The target is an AraC family transcriptional regulator from Cytophagales, possibly a single domain of it: MKLLSITDFKDYSFDKKCDVVTIYSNYIMHREFPNGKAYLYHTGSFFIEVLYSSLHRKIQTINAFDDVRMLAPYAETVSLADLNF

The starting design is a 93-residue minibinder: MSIEEILKRLRELGVKAYLDDDGIIKFVLPVKKDDDENDVTVEVYFEDGKLYIRLIPESPNGSKTAEYAEIILLRILMSIGDYDVQEMSYVER

The site is largely nonpolar. Target I28, M29, H42 and F47 lie on strands, V68, L71, A72 and A75 are helical, and V78, L80, L83 and F85 follow toward the C-terminus. The binder lays its second helix across this surface, making contact through E67, Y68, I71, I72, L74, R75, I76 and M78. Substitutions always refer to the binder, and each candidate is made from the best design so far, called the working design. All structures and binding effects described here are computed predictions, not laboratory measurements.

## Candidate 1: P30->E + L74->F

Predicted binding after P30->E + L74->F is worse than that of the working design. Binder P30 only grazes target N84, whereas L74 rests against target L71, A72 and A75. A phenyl ring may fit poorly there, but the candidate has no reliably placed complex, and the two substitutions cannot be separated.

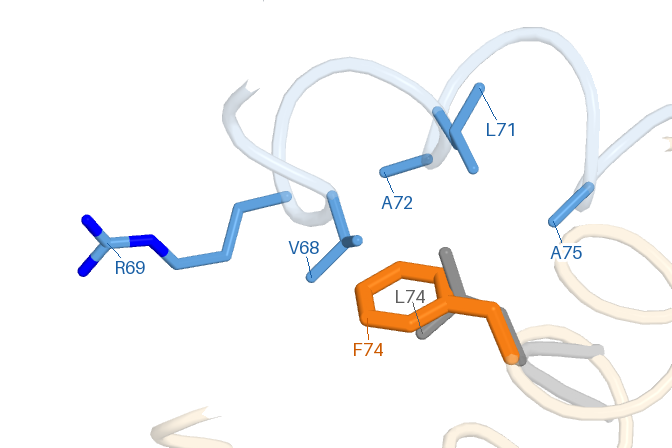
L74->F is shown near target L71, A72 and A75, with the old side chain gray, the new one orange and target residues blue. Only one of the repeated predictions is pictured each time, with dashes for its possible hydrogen bonds; a bond that most other predictions lack is treated as absent in the text.

## Candidate 2: L13->E + E70->Q + L74->E

Predicted affinity after L13->E + E70->Q + L74->E is reduced, and the binding mode is again uncertain. In the working design, binder L13 brushes target F85, and E70 brushes target F47 and L71. Placing a carboxylate on the nonpolar patch that L74 covers is a plausible cost, although any of the three substitutions could contribute.

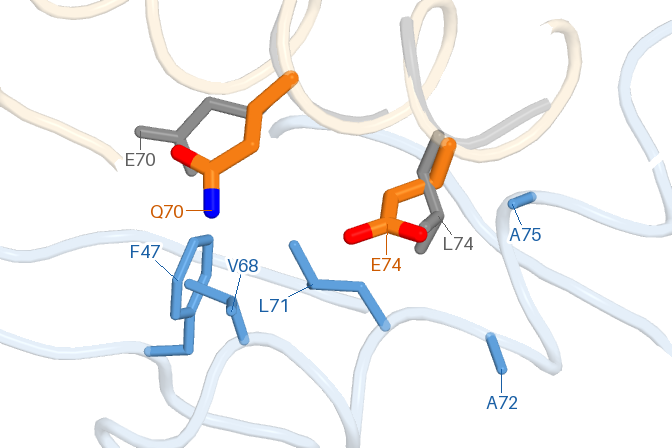
L74->E and E70->Q are shown near target F47, L71, A72 and A75.

## Candidate 3: E67->A + E70->Q

In terms of modelled binding, E67->A + E70->Q is an improvement, and this becomes the working design. Binder E67 lies against target I28, H42 and F47 and hydrogen bonds to H42. Alanine gives up that bond but still touches H42 and F47. Q70 settles against target F47, and binder K64 reaches target N26. Removing negative charge beside an aromatic ring may outweigh the lost bond, though the credit belongs to the pair.

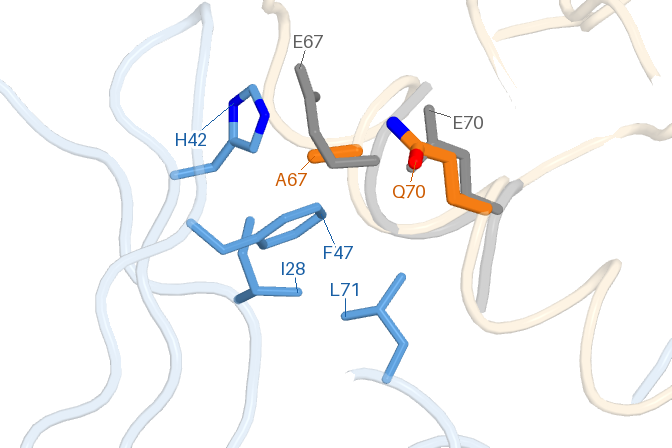
E67->A and E70->Q are shown with target I28, H42, F47 and L71.

## Candidate 4: K33->W + V85->I

Binding after K33->W + V85->I is predicted to be better, and both are carried forward. Binder K33 hydrogen bonds to the backbone of target I28. Tryptophan makes no lasting contact, but binder Y68 now bonds to that backbone instead. I85 lightly touches target V68, which V85 no longer holds steadily, while binder I71 loses target Y74. The gain may come from this exchange of bonding partners, but neither substitution is tested alone.

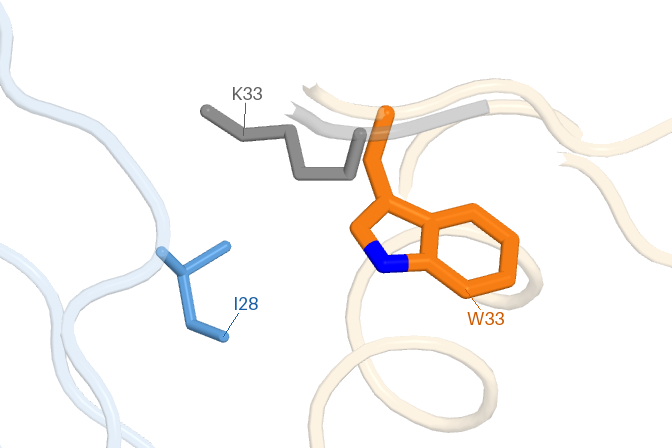
K33->W is shown near target I28.

## Candidate 5: S79->A

Predicted affinity after S79->A is essentially unchanged, so serine stays. Binder S79, on the second helix, only skims target L80, and alanine makes firmer contact. A methyl group suits a leucine neighbor, but the added surface seems too small to matter.

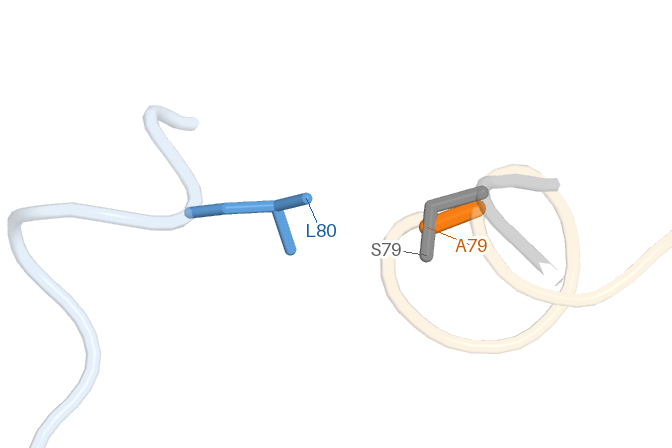
S79->A is shown beside target L80.

## Candidate 6: L74->Y + Y90->L

For predicted binding, L74->Y + Y90->L is a step backward. Tyrosine keeps target A72 and A75 but exchanges target L71 for R69, and binder Y68 loses its bond to target I28, which W33 now touches. Strand position 90 has no stable target contact with either residue. The altered fit at 74 is the more visible explanation, though an effect of Y90->L on the fold remains possible.

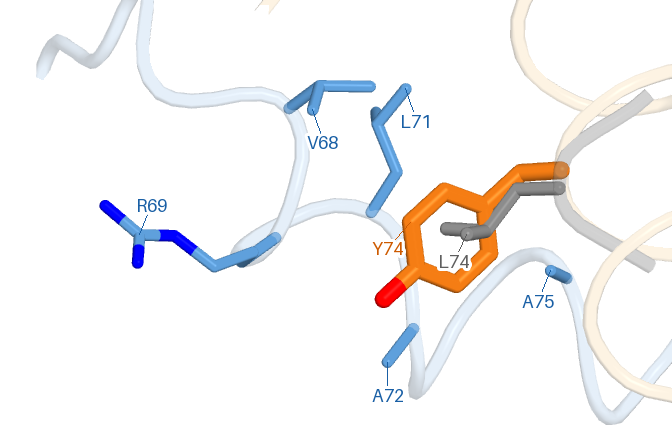
L74->Y is shown with target R69, L71, A72 and A75.

## Candidate 7: K64->S + R75->F + M88->F

Modelled binding after K64->S + R75->F + M88->F is far worse, with no dependable pose. Binder K64 normally touches target N26 and I28, and M88 covers target V68. Binder R75 lies along target A75, V78 and L80 while hydrogen bonding to the V78 backbone. Phenylalanine cannot make that bond, but with all three sites disturbed the cause is unresolved.

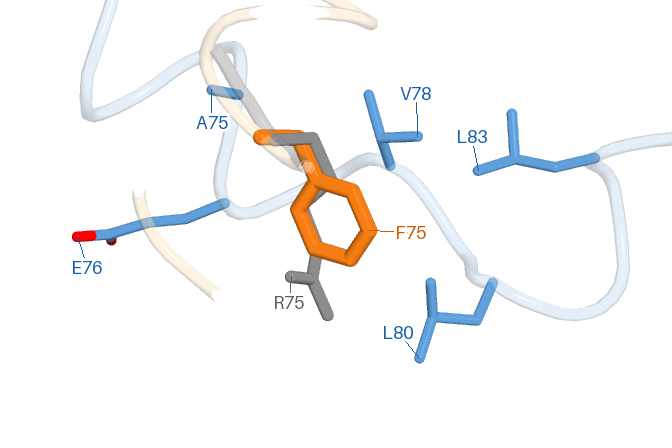
R75->F is shown near target A75, V78 and L80.

## Candidate 8: A67->V + L74->W + R75->Y

Predicted affinity after A67->V + L74->W + R75->Y is greatly reduced, and the binder cannot be placed with confidence. Valine adds a branch where binder A67 meets target I28, H42 and F47, while large rings replace the neighboring L74 and R75. Crowding along the helix and loss of the arginine's backbone bond are both reasonable suspects.

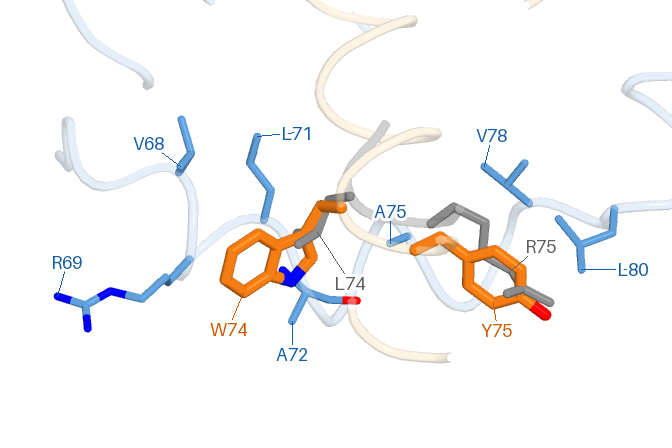
L74->W and R75->Y are shown near target L71, A72, A75, V78 and L80.

## Candidate 9: K32->G + I71->V

In modelled binding, K32->G + I71->V loses ground. Glycine removes a faint contact with target N84. Valine keeps the isoleucine's partners, target M29, L71 and A75, and adds target Y74. Binder Y68 and I72 gain packing too, but hydrogen bonds from binder S63 to target N26 and from Y68 to target I28 disappear. A shorter side chain at 71, or a more flexible strand at 32, may shift the binder enough to break them.

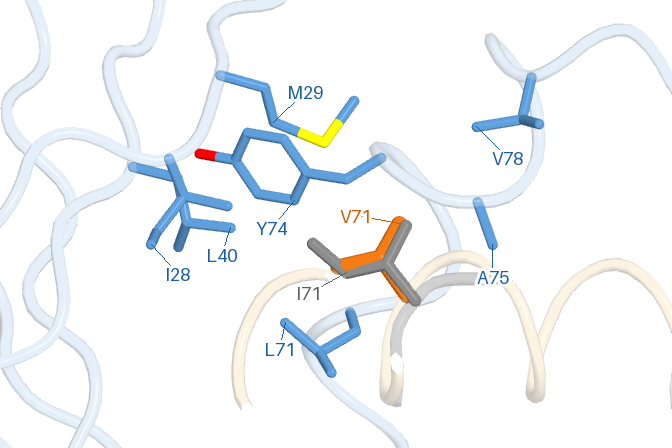
I71->V is shown with target M29, L71, Y74 and A75.

## Candidate 10: L74->I

Predicted binding after L74->I is on par with that of the working design, which keeps leucine. Isoleucine retains target A75 and trades target L71 and A72 for V68. An aliphatic side chain of the same size can apparently cover this patch in more than one way.

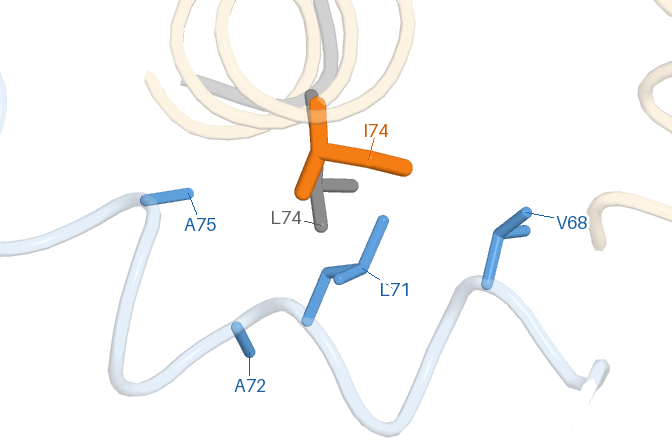
L74->I is shown with target V68, L71, A72 and A75.

## Candidate 11: I71->Y + I85->Y

Computed affinity after I71->Y + I85->Y falls sharply, and no trustworthy pose emerges. Binder I71 sits centrally among target M29, L71 and A75, whereas loop residue I85 only brushes target V68. Too much bulk at 71 is the likelier problem, though the pairing leaves this unproven.

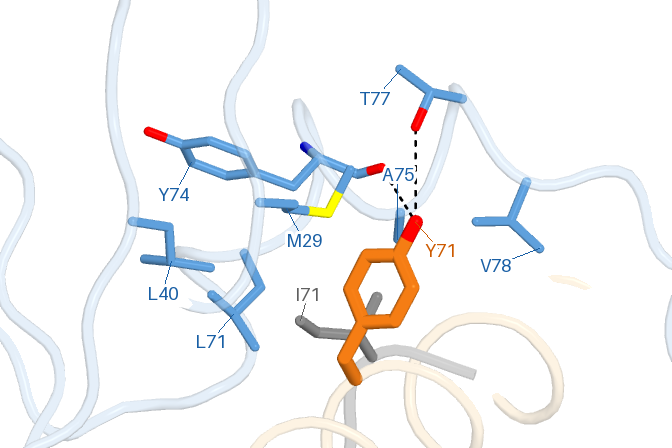
I71->Y is shown near target M29, L71, Y74 and A75.

## Candidate 12: V15->L + L29->K + I76->V

For predicted binding, V15->L + L29->K + I76->V is a setback. All three positions touch target F85 before and after. However, V76 no longer reaches target L83, and binder L74 loses target A72, while S79 gains target L80. Shortening residue 76 and placing a charge beside the F85 ring could each weaken this nonpolar cluster.

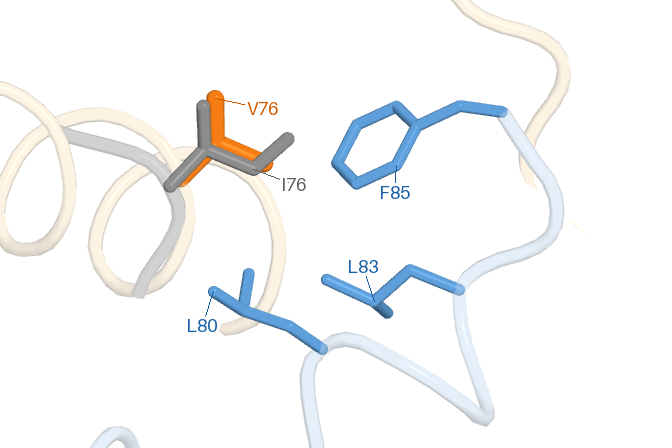
I76->V is shown with target L80, L83 and F85.

## Candidate 13: L74->I + R75->L

Binding after L74->I + R75->L is predicted to be far worse. Binder I74 touches target V68, L71 and A75. Leucine at 75 still meets target V78 and L80 but loses target A75 and the bond to the V78 backbone, and binder I76 parts from target L83. Because L74->I alone is neutral, R75->L is the probable cause. Nonpolar contact seems unable to replace arginine's reach and hydrogen bond.

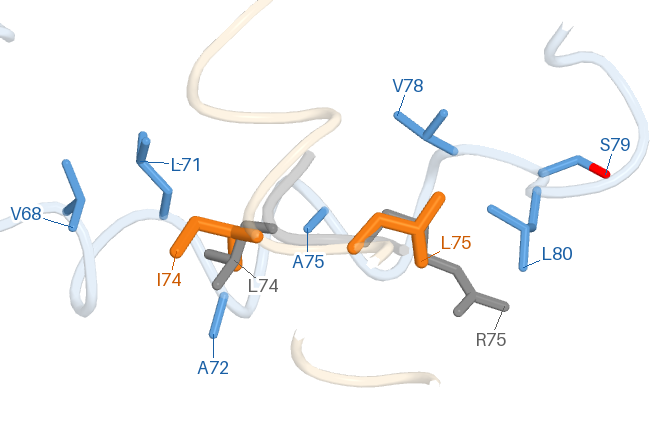
R75->L and L74->I are shown with target V68, L71, A75, V78 and L80.

## Candidate 14: L73->T

Predicted affinity after L73->T is improved, and threonine joins the working design. Although position 73 lies on the binding helix, neither residue makes persistent contact with the target. The contacts do not explain this gain.

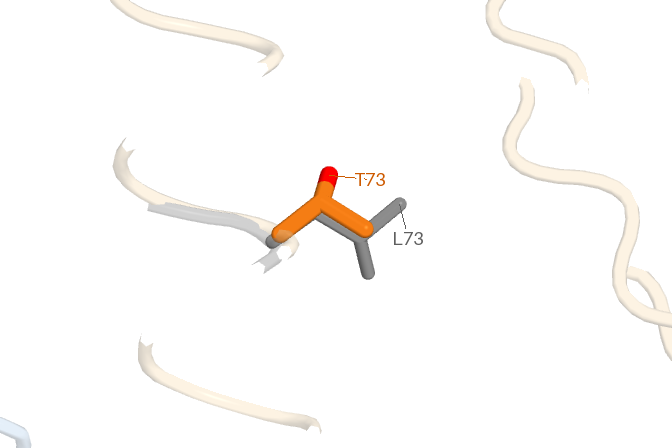
L73->T is shown with no target residue near enough to draw.

## Candidate 15: K8->R + I72->L + S89->E

In terms of computed binding, K8->R + I72->L + S89->E is an advance, and all three are kept. Binder I72 touches target L83, and leucine reaches target V78 as well. Branching farther from the backbone may suit this nonpolar surface, and leucine also favors helices. Positions 8 and 89 make no steady target contact, but indirect contributions from them cannot be excluded.

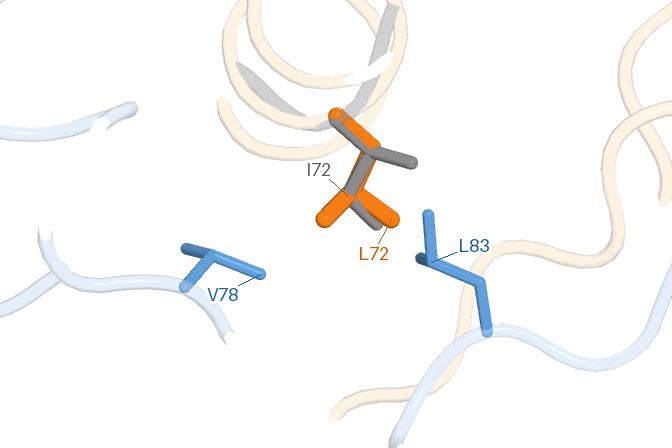
I72->L is shown with target V78 and L83.

## Candidate 16: L74->Y

Predicted binding after L74->Y is worse than that of the working design. Tyrosine keeps target A72 and A75 and spreads to V68 and R69, but leaves target L71. Binder L72 also loses target V78, and M78 loses target A72. Tested alone, the ring appears to gain peripheral contact at the expense of the helix's close fit.

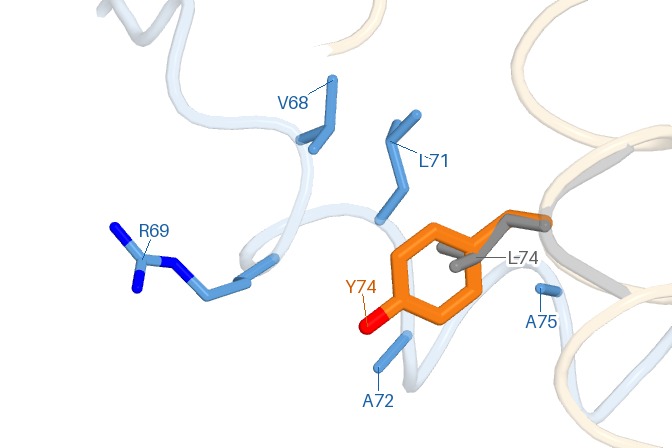
L74->Y is shown with target V68, R69, L71, A72 and A75.

## Candidate 17: S63->N

Modelled affinity after S63->N is about the same, so serine is retained. Binder S63 hydrogen bonds to target N26 and touches target H42, whereas asparagine only grazes N26. Binder K64 gains a bond to the backbone of target Y27 and contact with I28, which may offset the loss.

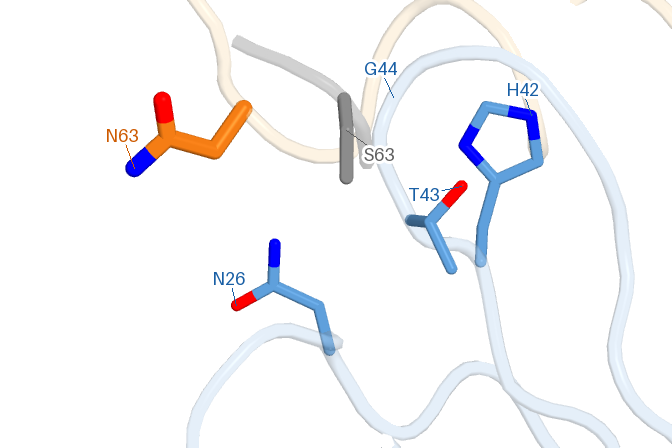
S63->N is shown near target N26 and H42.

## Candidate 18: S63->N + L74->Y

For predicted binding, S63->N + L74->Y is a step down. Asparagine again only grazes target N26, tyrosine again abandons target L71, and binder M78 loses target A72. A new salt bridge between binder D84 and target R69 does not rescue the candidate. Given the two single substitutions, tyrosine probably accounts for the decline.

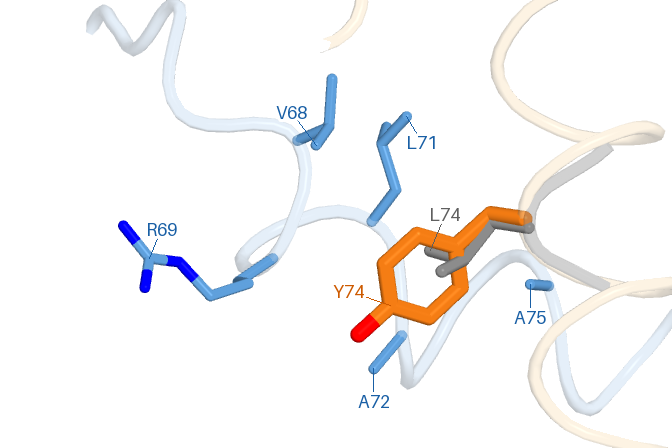
L74->Y is shown among target V68, R69, L71, A72 and A75.

## The final design

Candidate 15 is the best overall, combining K8->R + K33->W + E67->A + E70->Q + I72->L + L73->T + V85->I + S89->E. It is predicted to bind far better than the starting design, with a confidently modelled interface.

Its sequence is: MSIEEILRRLRELGVKAYLDDDGIIKFVLPVKWDDDENDVTVEVYFEDGKLYIRLIPESPNGSKTAAYAQILTLRILMSIGDYDIQEMEYVER

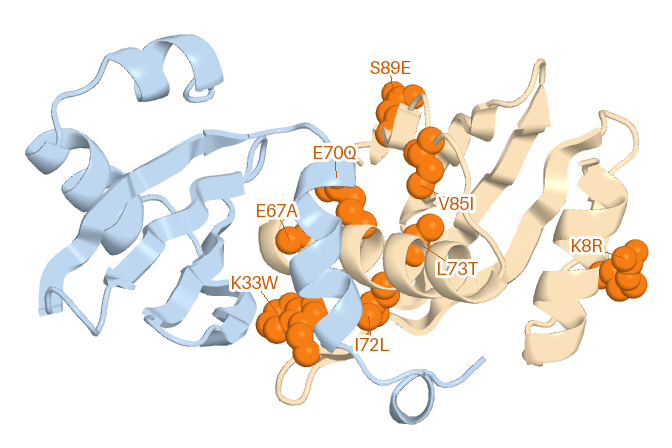
The final complex is shown with the target pale blue, the binder pale orange and side chains that differ from the start as orange spheres.

## What the predictions favor

The predictions favor a helix with a closely fitted aliphatic face. Binder I71 covers target M29, L71 and A75, while leucine or isoleucine at 74 covers the patch around target A75. Binder L72 and I76 extend this face over target V78, L83 and F85, with V15 and M88 contacting target F85 and V68 on the flanks. Near target F47, the favored pair is uncharged: a small alanine at 67 and glutamine at 70. Threonine is preferred to leucine at 73, for reasons the contacts do not reveal.

Hydrogen bonds appear to position this face. Binder R75 bonds to the backbone of target V78, and every candidate replacing it is predicted to bind far worse, although always alongside other substitutions. Binder Y68 bonds to the backbone of target I28, and S63 to target N26, though the latter can apparently be exchanged for a nearby bond.

The predictions argue most clearly against tyrosine at 74 and against losing R75. More tentatively, since the evidence comes from combined substitutions, they disfavor other rings or a charge at 74, a ring at 71, and shorter side chains at 71 or 76.